# Designing an antibody against primosomal replication protein N

The binder covers a patch of strands and adjoining loops on primosomal replication protein N from Neisseriales, a surface that mixes charged side chains, small nonpolar ones and exposed backbone. Every structure and binding verdict here comes from computation, not experiment.

Target sequence: MQNQLVLTAAVEREDALRYTPAGLPVLEMWLRHQSRQREAGFERDVGCEVQALLIGEAARKLSGSLAGKMVTVSGFLSQRSLRNPRLVLHIEHVEFVKG

Starting antibody Fv: VH: DVQLQESGPSLVKPSQTLSLTCSVTGDSIISRIWSWIRKFPGNRLEYMGYVFSETGPVYNPSLKSRISITRDTSKNQYYLDLNSVTTEDTATYYCANYPLDYWGQGTLVTVSA VL: DIVLTQSPATLSVTPGNSVSLSCRASQSVNNHLHWYQQKSHESPRLLIKATSTRHSGIPSRFSGSGSGTDFTLSINSVETEDFGMYFCQQFKSTLATFGGGTKLEIK

The prefixes H: and L: mark the binder's heavy and light chains, each numbered sequentially, and unprefixed residues belong to the target. Initially, CDR-H1 lies along G68 to M70 and reaches V97 to G99. CDR-H2 covers A10, R32, Q34 and D45, and E12 sits between H:Y50 and H:Y98. The light chain meets R13 and D15. Each trial mutates the incumbent, the best design so far.

## The heavy-chain loops

What do H:R32Q, H:T55R and H:P99T do to the starting design? Predicted affinity rises, and this variant becomes the incumbent. In CDR-H1, glutamine keeps the packing on K69 without placing a positive charge beside it. In CDR-H2, arginine adds a salt bridge to D45, where threonine only packed, although it also approaches the positive R36. In CDR-H3, threonine rests on A67, which proline merely grazed. Better charge matching plausibly outweighs the loss of hydrogen bonds to V97 and D15, but the three mutations share the credit.

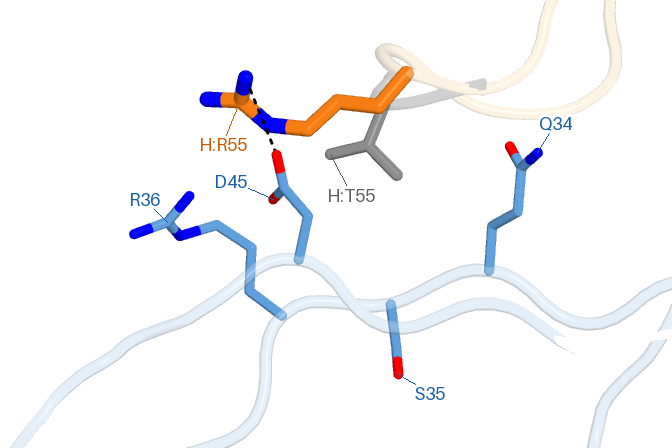
H:T55R beside Q34, R36 and D45, with the old side chain gray, the new one orange and target residues blue, as in all the close-ups. Only one of the repeated predictions is pictured each time, with dashes for its possible hydrogen bonds; only those that persist from model to model count as bonds in the text.

How does the incumbent respond to H:S31F, H:F52Y and H:Y98R? It is predicted to bind far worse, and the model cannot place it reliably. In the incumbent, H:S31 pairs its backbone with M70, H:F52 packs across A10, R32, Q34 and M70, and H:Y98 lies on E12 and G68 while hydrogen-bonding to the E12 backbone. Arginine might seem a natural partner for glutamate, but it gives up a flat ring that may matter more.

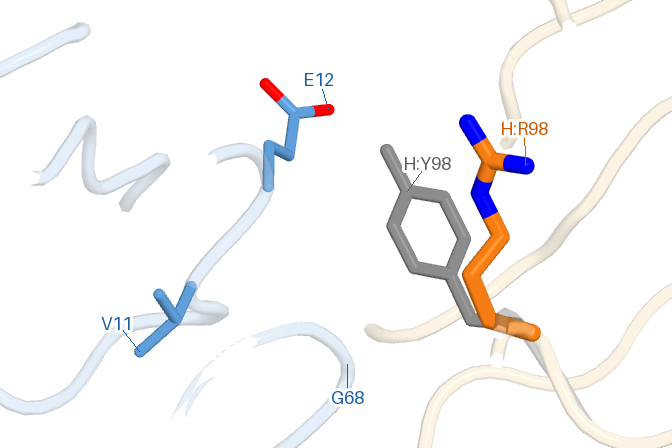
H:Y98R near V11, E12 and G68, overlaid on the incumbent's pose.

What follows from H:S28H, H:I33N and H:T99M? Predicted affinity falls sharply, and no dependable pose emerges. H:S28 only brushes G99, and H:T99 rests on A67. H:I33, in CDR-H1, is more involved, packing on A10, E12 and G68 and bonding backbone to backbone with G68. A polar amide there is the likeliest culprit.

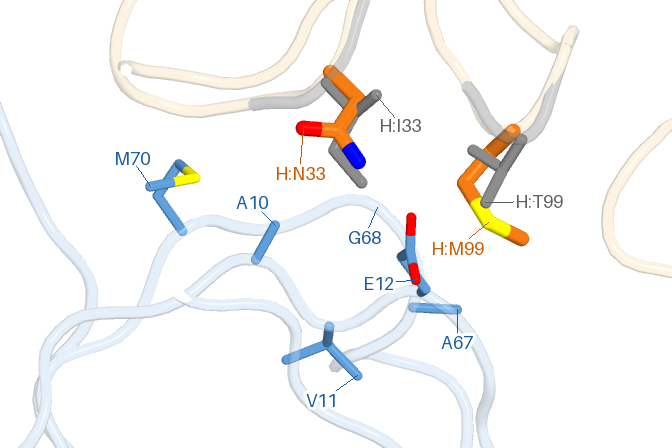
H:I33N and H:T99M near A10, E12, A67 and G68, overlaid on the incumbent's pose.

Where do H:S31A, H:G56L and H:Y98P leave the design? It comes out far behind in the prediction, with its position on the target uncertain. Alanine could in principle keep the backbone bond to M70. Leucine, however, adds bulk where the H:G56 backbone bonds to Q34, and proline removes the aromatic ring while restricting CDR-H3.

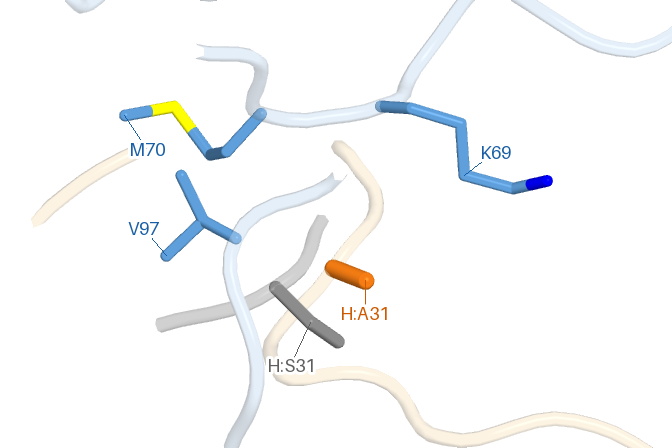
H:S31A with K69, M70 and V97.

What is the effect of H:I30V, H:Y50S and H:S53R? They are predicted to diminish binding greatly, leaving no trustworthy pose. Valine shortens the side chain resting on V97, K98 and G99. Serine is probably too short to reach E12 as H:Y50 does, and arginine replaces a small CDR-H2 hydrogen-bond partner of Q34 with a long, charged one.

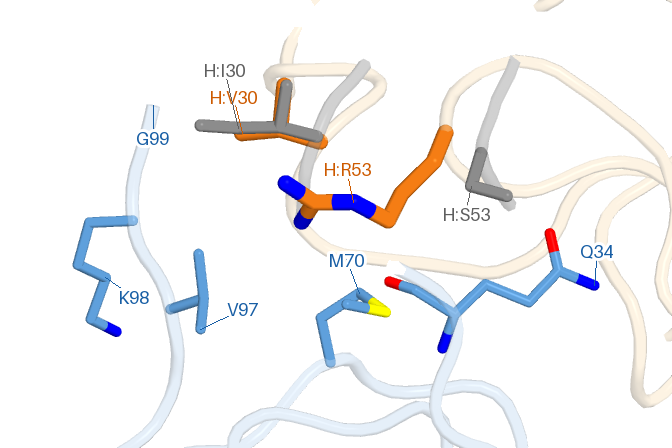
H:I30V and H:S53R with Q34, M70 and V97 to G99.

How do H:F52W, H:G56E and H:Y98N fare? The variant is predicted to bind much worse, and its docking is unresolved. Tryptophan may be too large for the space H:F52 fills, glutamate may disturb the loop that bonds to Q34, and asparagine offers little of tyrosine's surface against E12 and G68.

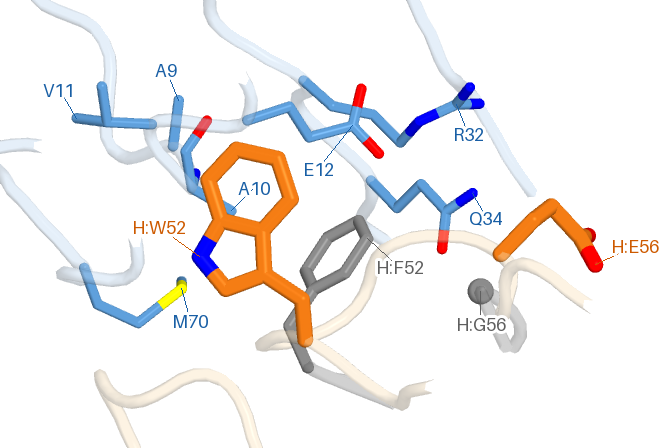
H:F52W and H:G56E near A10, R32, Q34 and M70, overlaid on the incumbent's pose.

## The rim and the surroundings of E12

What happens with H:S28Q, H:V58T and L:H32N? Predicted affinity is about level, so the incumbent stays. The longer glutamine now packs on G99. Threonine in CDR-H2 skims E12 much as valine did, while asparagine in CDR-L1 loses histidine's faint contact with E14 and D15. These rim positions appear tolerant, though small effects could be cancelling.

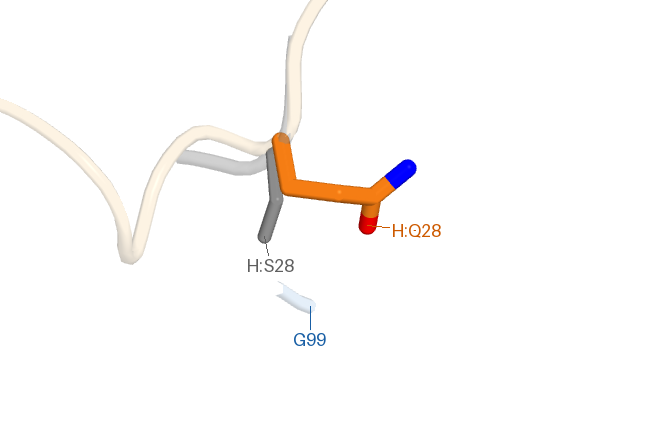
H:S28Q beside G99.

What do H:Y50N, H:R55N and L:T94H bring? The variant comes out behind in the prediction. H:N50 loses tyrosine's hydrogen bond and packing with E12, and H:N55 trades the D45 salt bridge for a neutral hydrogen bond. The H:G56 bond to Q34 and the H:I33 packing on E12 also disappear. Histidine in CDR-L3 adds its own bond to E12, apparently too little to compensate.

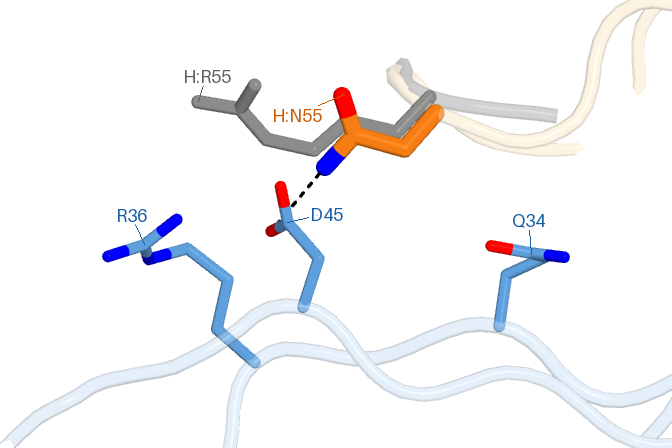
H:R55N with Q34, R36 and D45.

What comes of H:I33H, H:F52Y and H:S53L? Predicted affinity falls steeply, and the model settles on no convincing arrangement. H:I33 and H:F52 both pack on A10, whose methyl group offers nothing to a polar imidazole or hydroxyl. Leucine also cannot make serine's side-chain hydrogen bond to Q34.

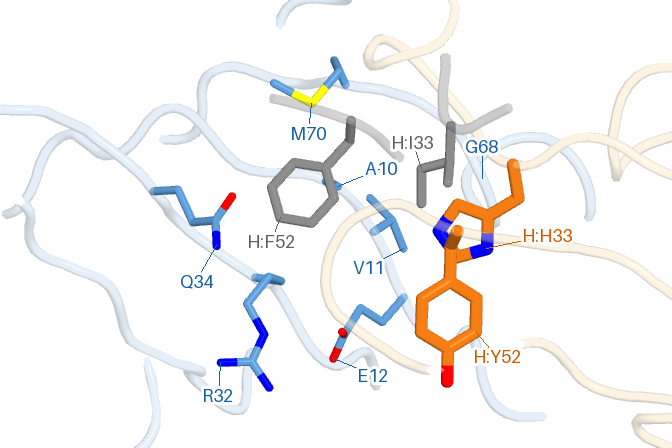
H:I33H and H:F52Y with A10, E12, Q34, G68 and M70.

## The CDR3 loops and the contacts along the strands

How does the design change with H:D101Q, L:F91R and L:K92R? These mutations are predicted to boost binding, and the variant takes over as incumbent. The contacts do not explain why. H:101 in CDR-H3 and L:91 in CDR-L3 have no lasting contact with the target before or after. L:R92 brings a like charge close to R13, which lysine hardly touched, and H:I33 stops packing on E12. An indirect effect on loop shape or overall charge is possible.

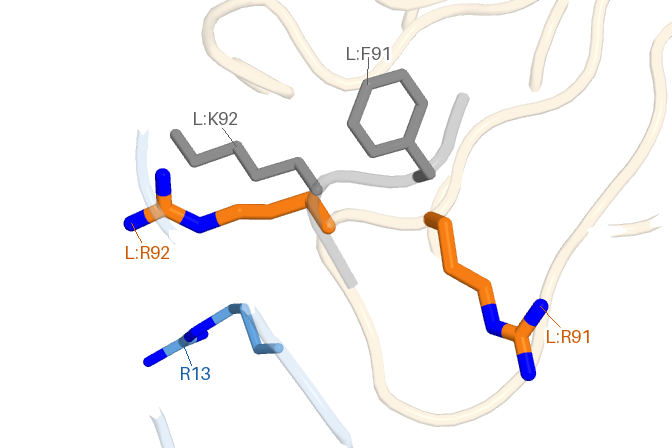
L:K92R and L:F91R with R13.

How do H:I30F, H:F52V and H:G56S compare with this incumbent? They come out behind in the prediction. Phenylalanine at H:30 only grazes M70 and V97, losing isoleucine's packing on V97 to G99. Valine at H:52 keeps A10 but gives up R32, Q34 and M70. Serine packs on Q34 without glycine's backbone bond. Lost coverage of the target probably accounts for the decline.

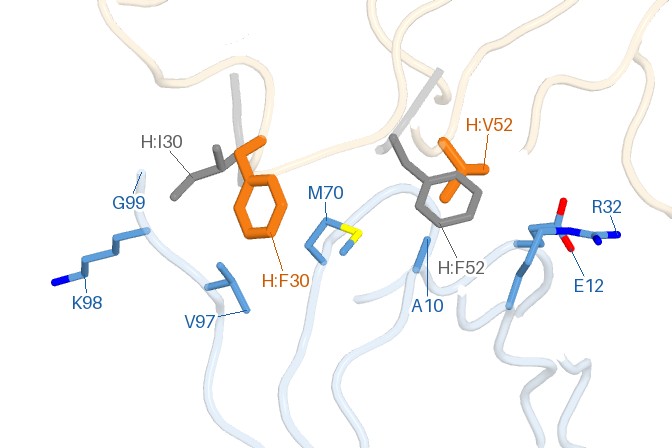
H:F52V and H:I30F with A10, R32, M70 and V97 to G99.

What results from H:I30V, H:Y98S and L:N31T? The design is predicted to bind far worse. Valine only skims V97 to G99, and serine loses both the packing and the hydrogen bond at E12, barely reaching G68. Threonine in CDR-L1 drops a marginal contact with A16, and H:R55 no longer packs on D45. Added packing by H:I33 on E12 and L:H32 on D15 seems small beside what the shorter side chains give up.

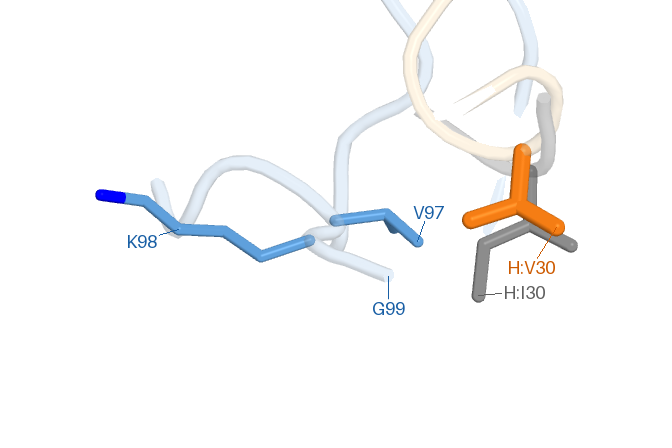
H:I30V beside V97, K98 and G99.

What do H:S31Y, H:T99Q and L:T94L do together? Predicted affinity falls, even though each new residue gains contacts. Tyrosine keeps the M70 backbone bond, packs on V97 to G99 and bonds to the G99 backbone. Glutamine adds a bond to the A67 backbone, and leucine packs on E12. However, H:I30 loses its hold on V97 to G99, suggesting that tyrosine displaces its neighbour instead of enlarging the interface.

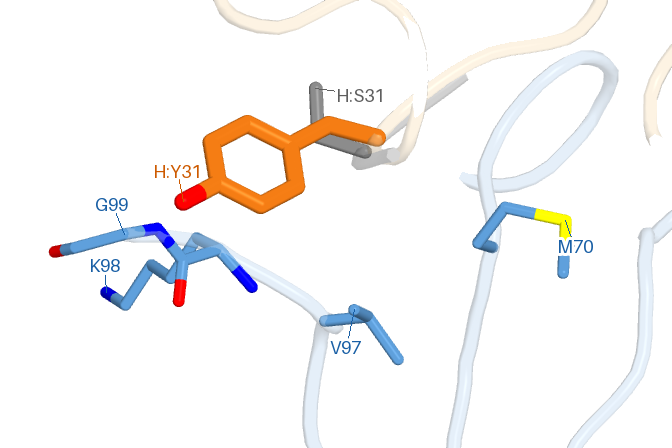
H:S31Y with M70 and V97 to G99.

How do H:R55S, H:G56T and L:N31F turn out? They are predicted to diminish binding. Serine packs on Q34 but forfeits arginine's D45 salt bridge and its packing on R36 and D45. Threonine preserves the backbone bond to Q34, H:S53 gains a bond there, and phenylalanine finds no stable partner in place of A16. The missing salt bridge is the most plausible cause.

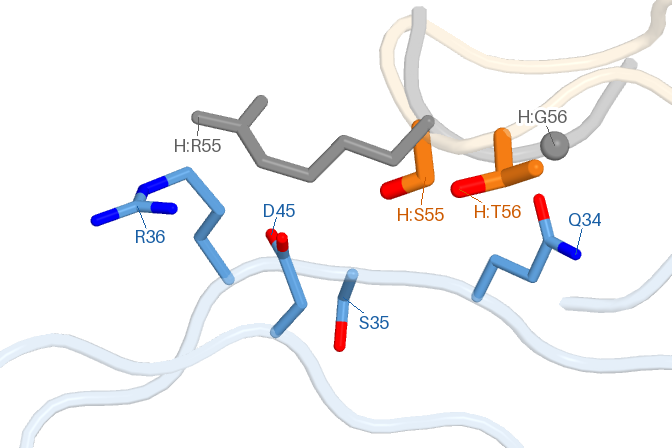
H:R55S and H:G56T with Q34, R36 and D45.

What is the result of H:I33F, H:R55Y and H:Y98P? The variant comes out far behind in the prediction and cannot be positioned with any certainty. Phenylalanine is nonpolar like isoleucine but may be too bulky against A10 and G68. Tyrosine cannot form a salt bridge with D45, and proline again removes the ring lying on E12.

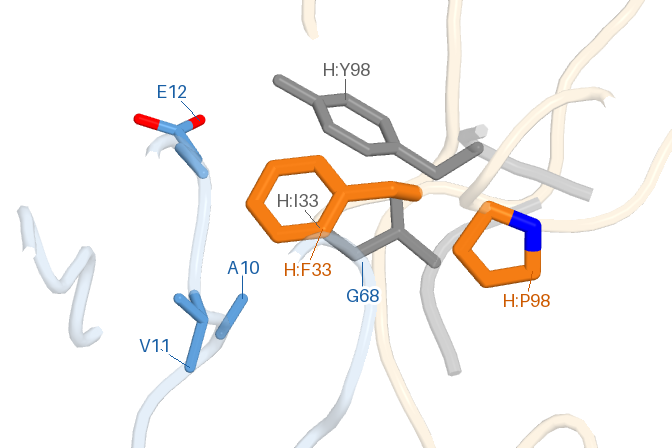
H:I33F and H:Y98P near A10, E12 and G68, overlaid on the incumbent's pose.

Where do H:S31D, H:I33V and H:F52W lead? Predicted affinity falls a long way, with no reliable complex to inspect. Aspartate puts a charge beside the backbone pairing with M70, valine trims the side chain on A10 and G68, and tryptophan enlarges the neighbouring ring. The surface around A10 may demand a closely matched shape.

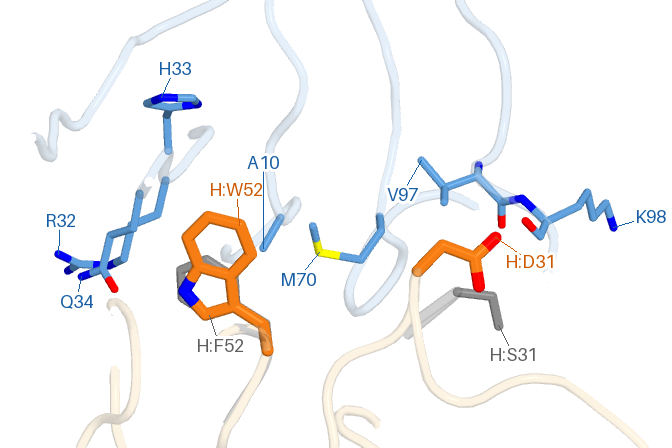
H:F52W and H:S31D near A10, Q34, M70 and V97, overlaid on the incumbent's pose.

## The whole interface

The best design carries H:R32Q, H:T55R, H:P99T, H:D101Q, L:F91R and L:K92R. It is predicted to bind far better than the start, with a confidently modelled interface.

Final sequence: VH: DVQLQESGPSLVKPSQTLSLTCSVTGDSIISQIWSWIRKFPGNRLEYMGYVFSERGPVYNPSLKSRISITRDTSKNQYYLDLNSVTTEDTATYYCANYTLQYWGQGTLVTVSA VL: DIVLTQSPATLSVTPGNSVSLSCRASQSVNNHLHWYQQKSHESPRLLIKATSTRHSGIPSRFSGSGSGTDFTLSINSVETEDFGMYFCQQRRSTLATFGGGTKLEIK

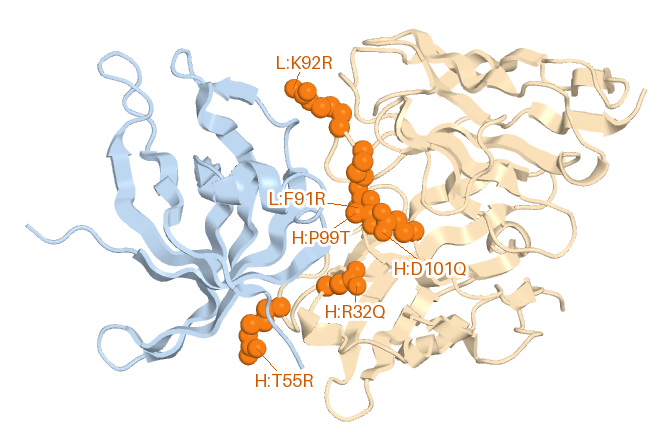
The final complex, with the target pale blue, the binder pale orange and side chains that differ from the start as orange spheres.

Because mutations always came in threes, preferences at single positions are inferences. The predictions favor a heavy-chain core of isoleucine at H:33 and phenylalanine at H:52 over A10, tyrosines at H:50 and H:98 around E12, and isoleucine at H:30 on V97 to G99. Every variant that replaced H:I33 or H:Y98 is predicted to bind far worse. Serine at H:31 and glycine at H:56 suit the backbone bonds to M70 and Q34.

Around that core, the predictions favor arginine at H:55 facing D45, neutral glutamine at H:32 beside K69, and threonine at H:99 on A67. They also favor H:Q101, L:R91 and L:R92 as a set, for reasons the contacts leave open. They weigh against resizing the core side chains, making those over A10 polar, giving up the D45 salt bridge, and adding bulk that takes over a neighbour's contacts.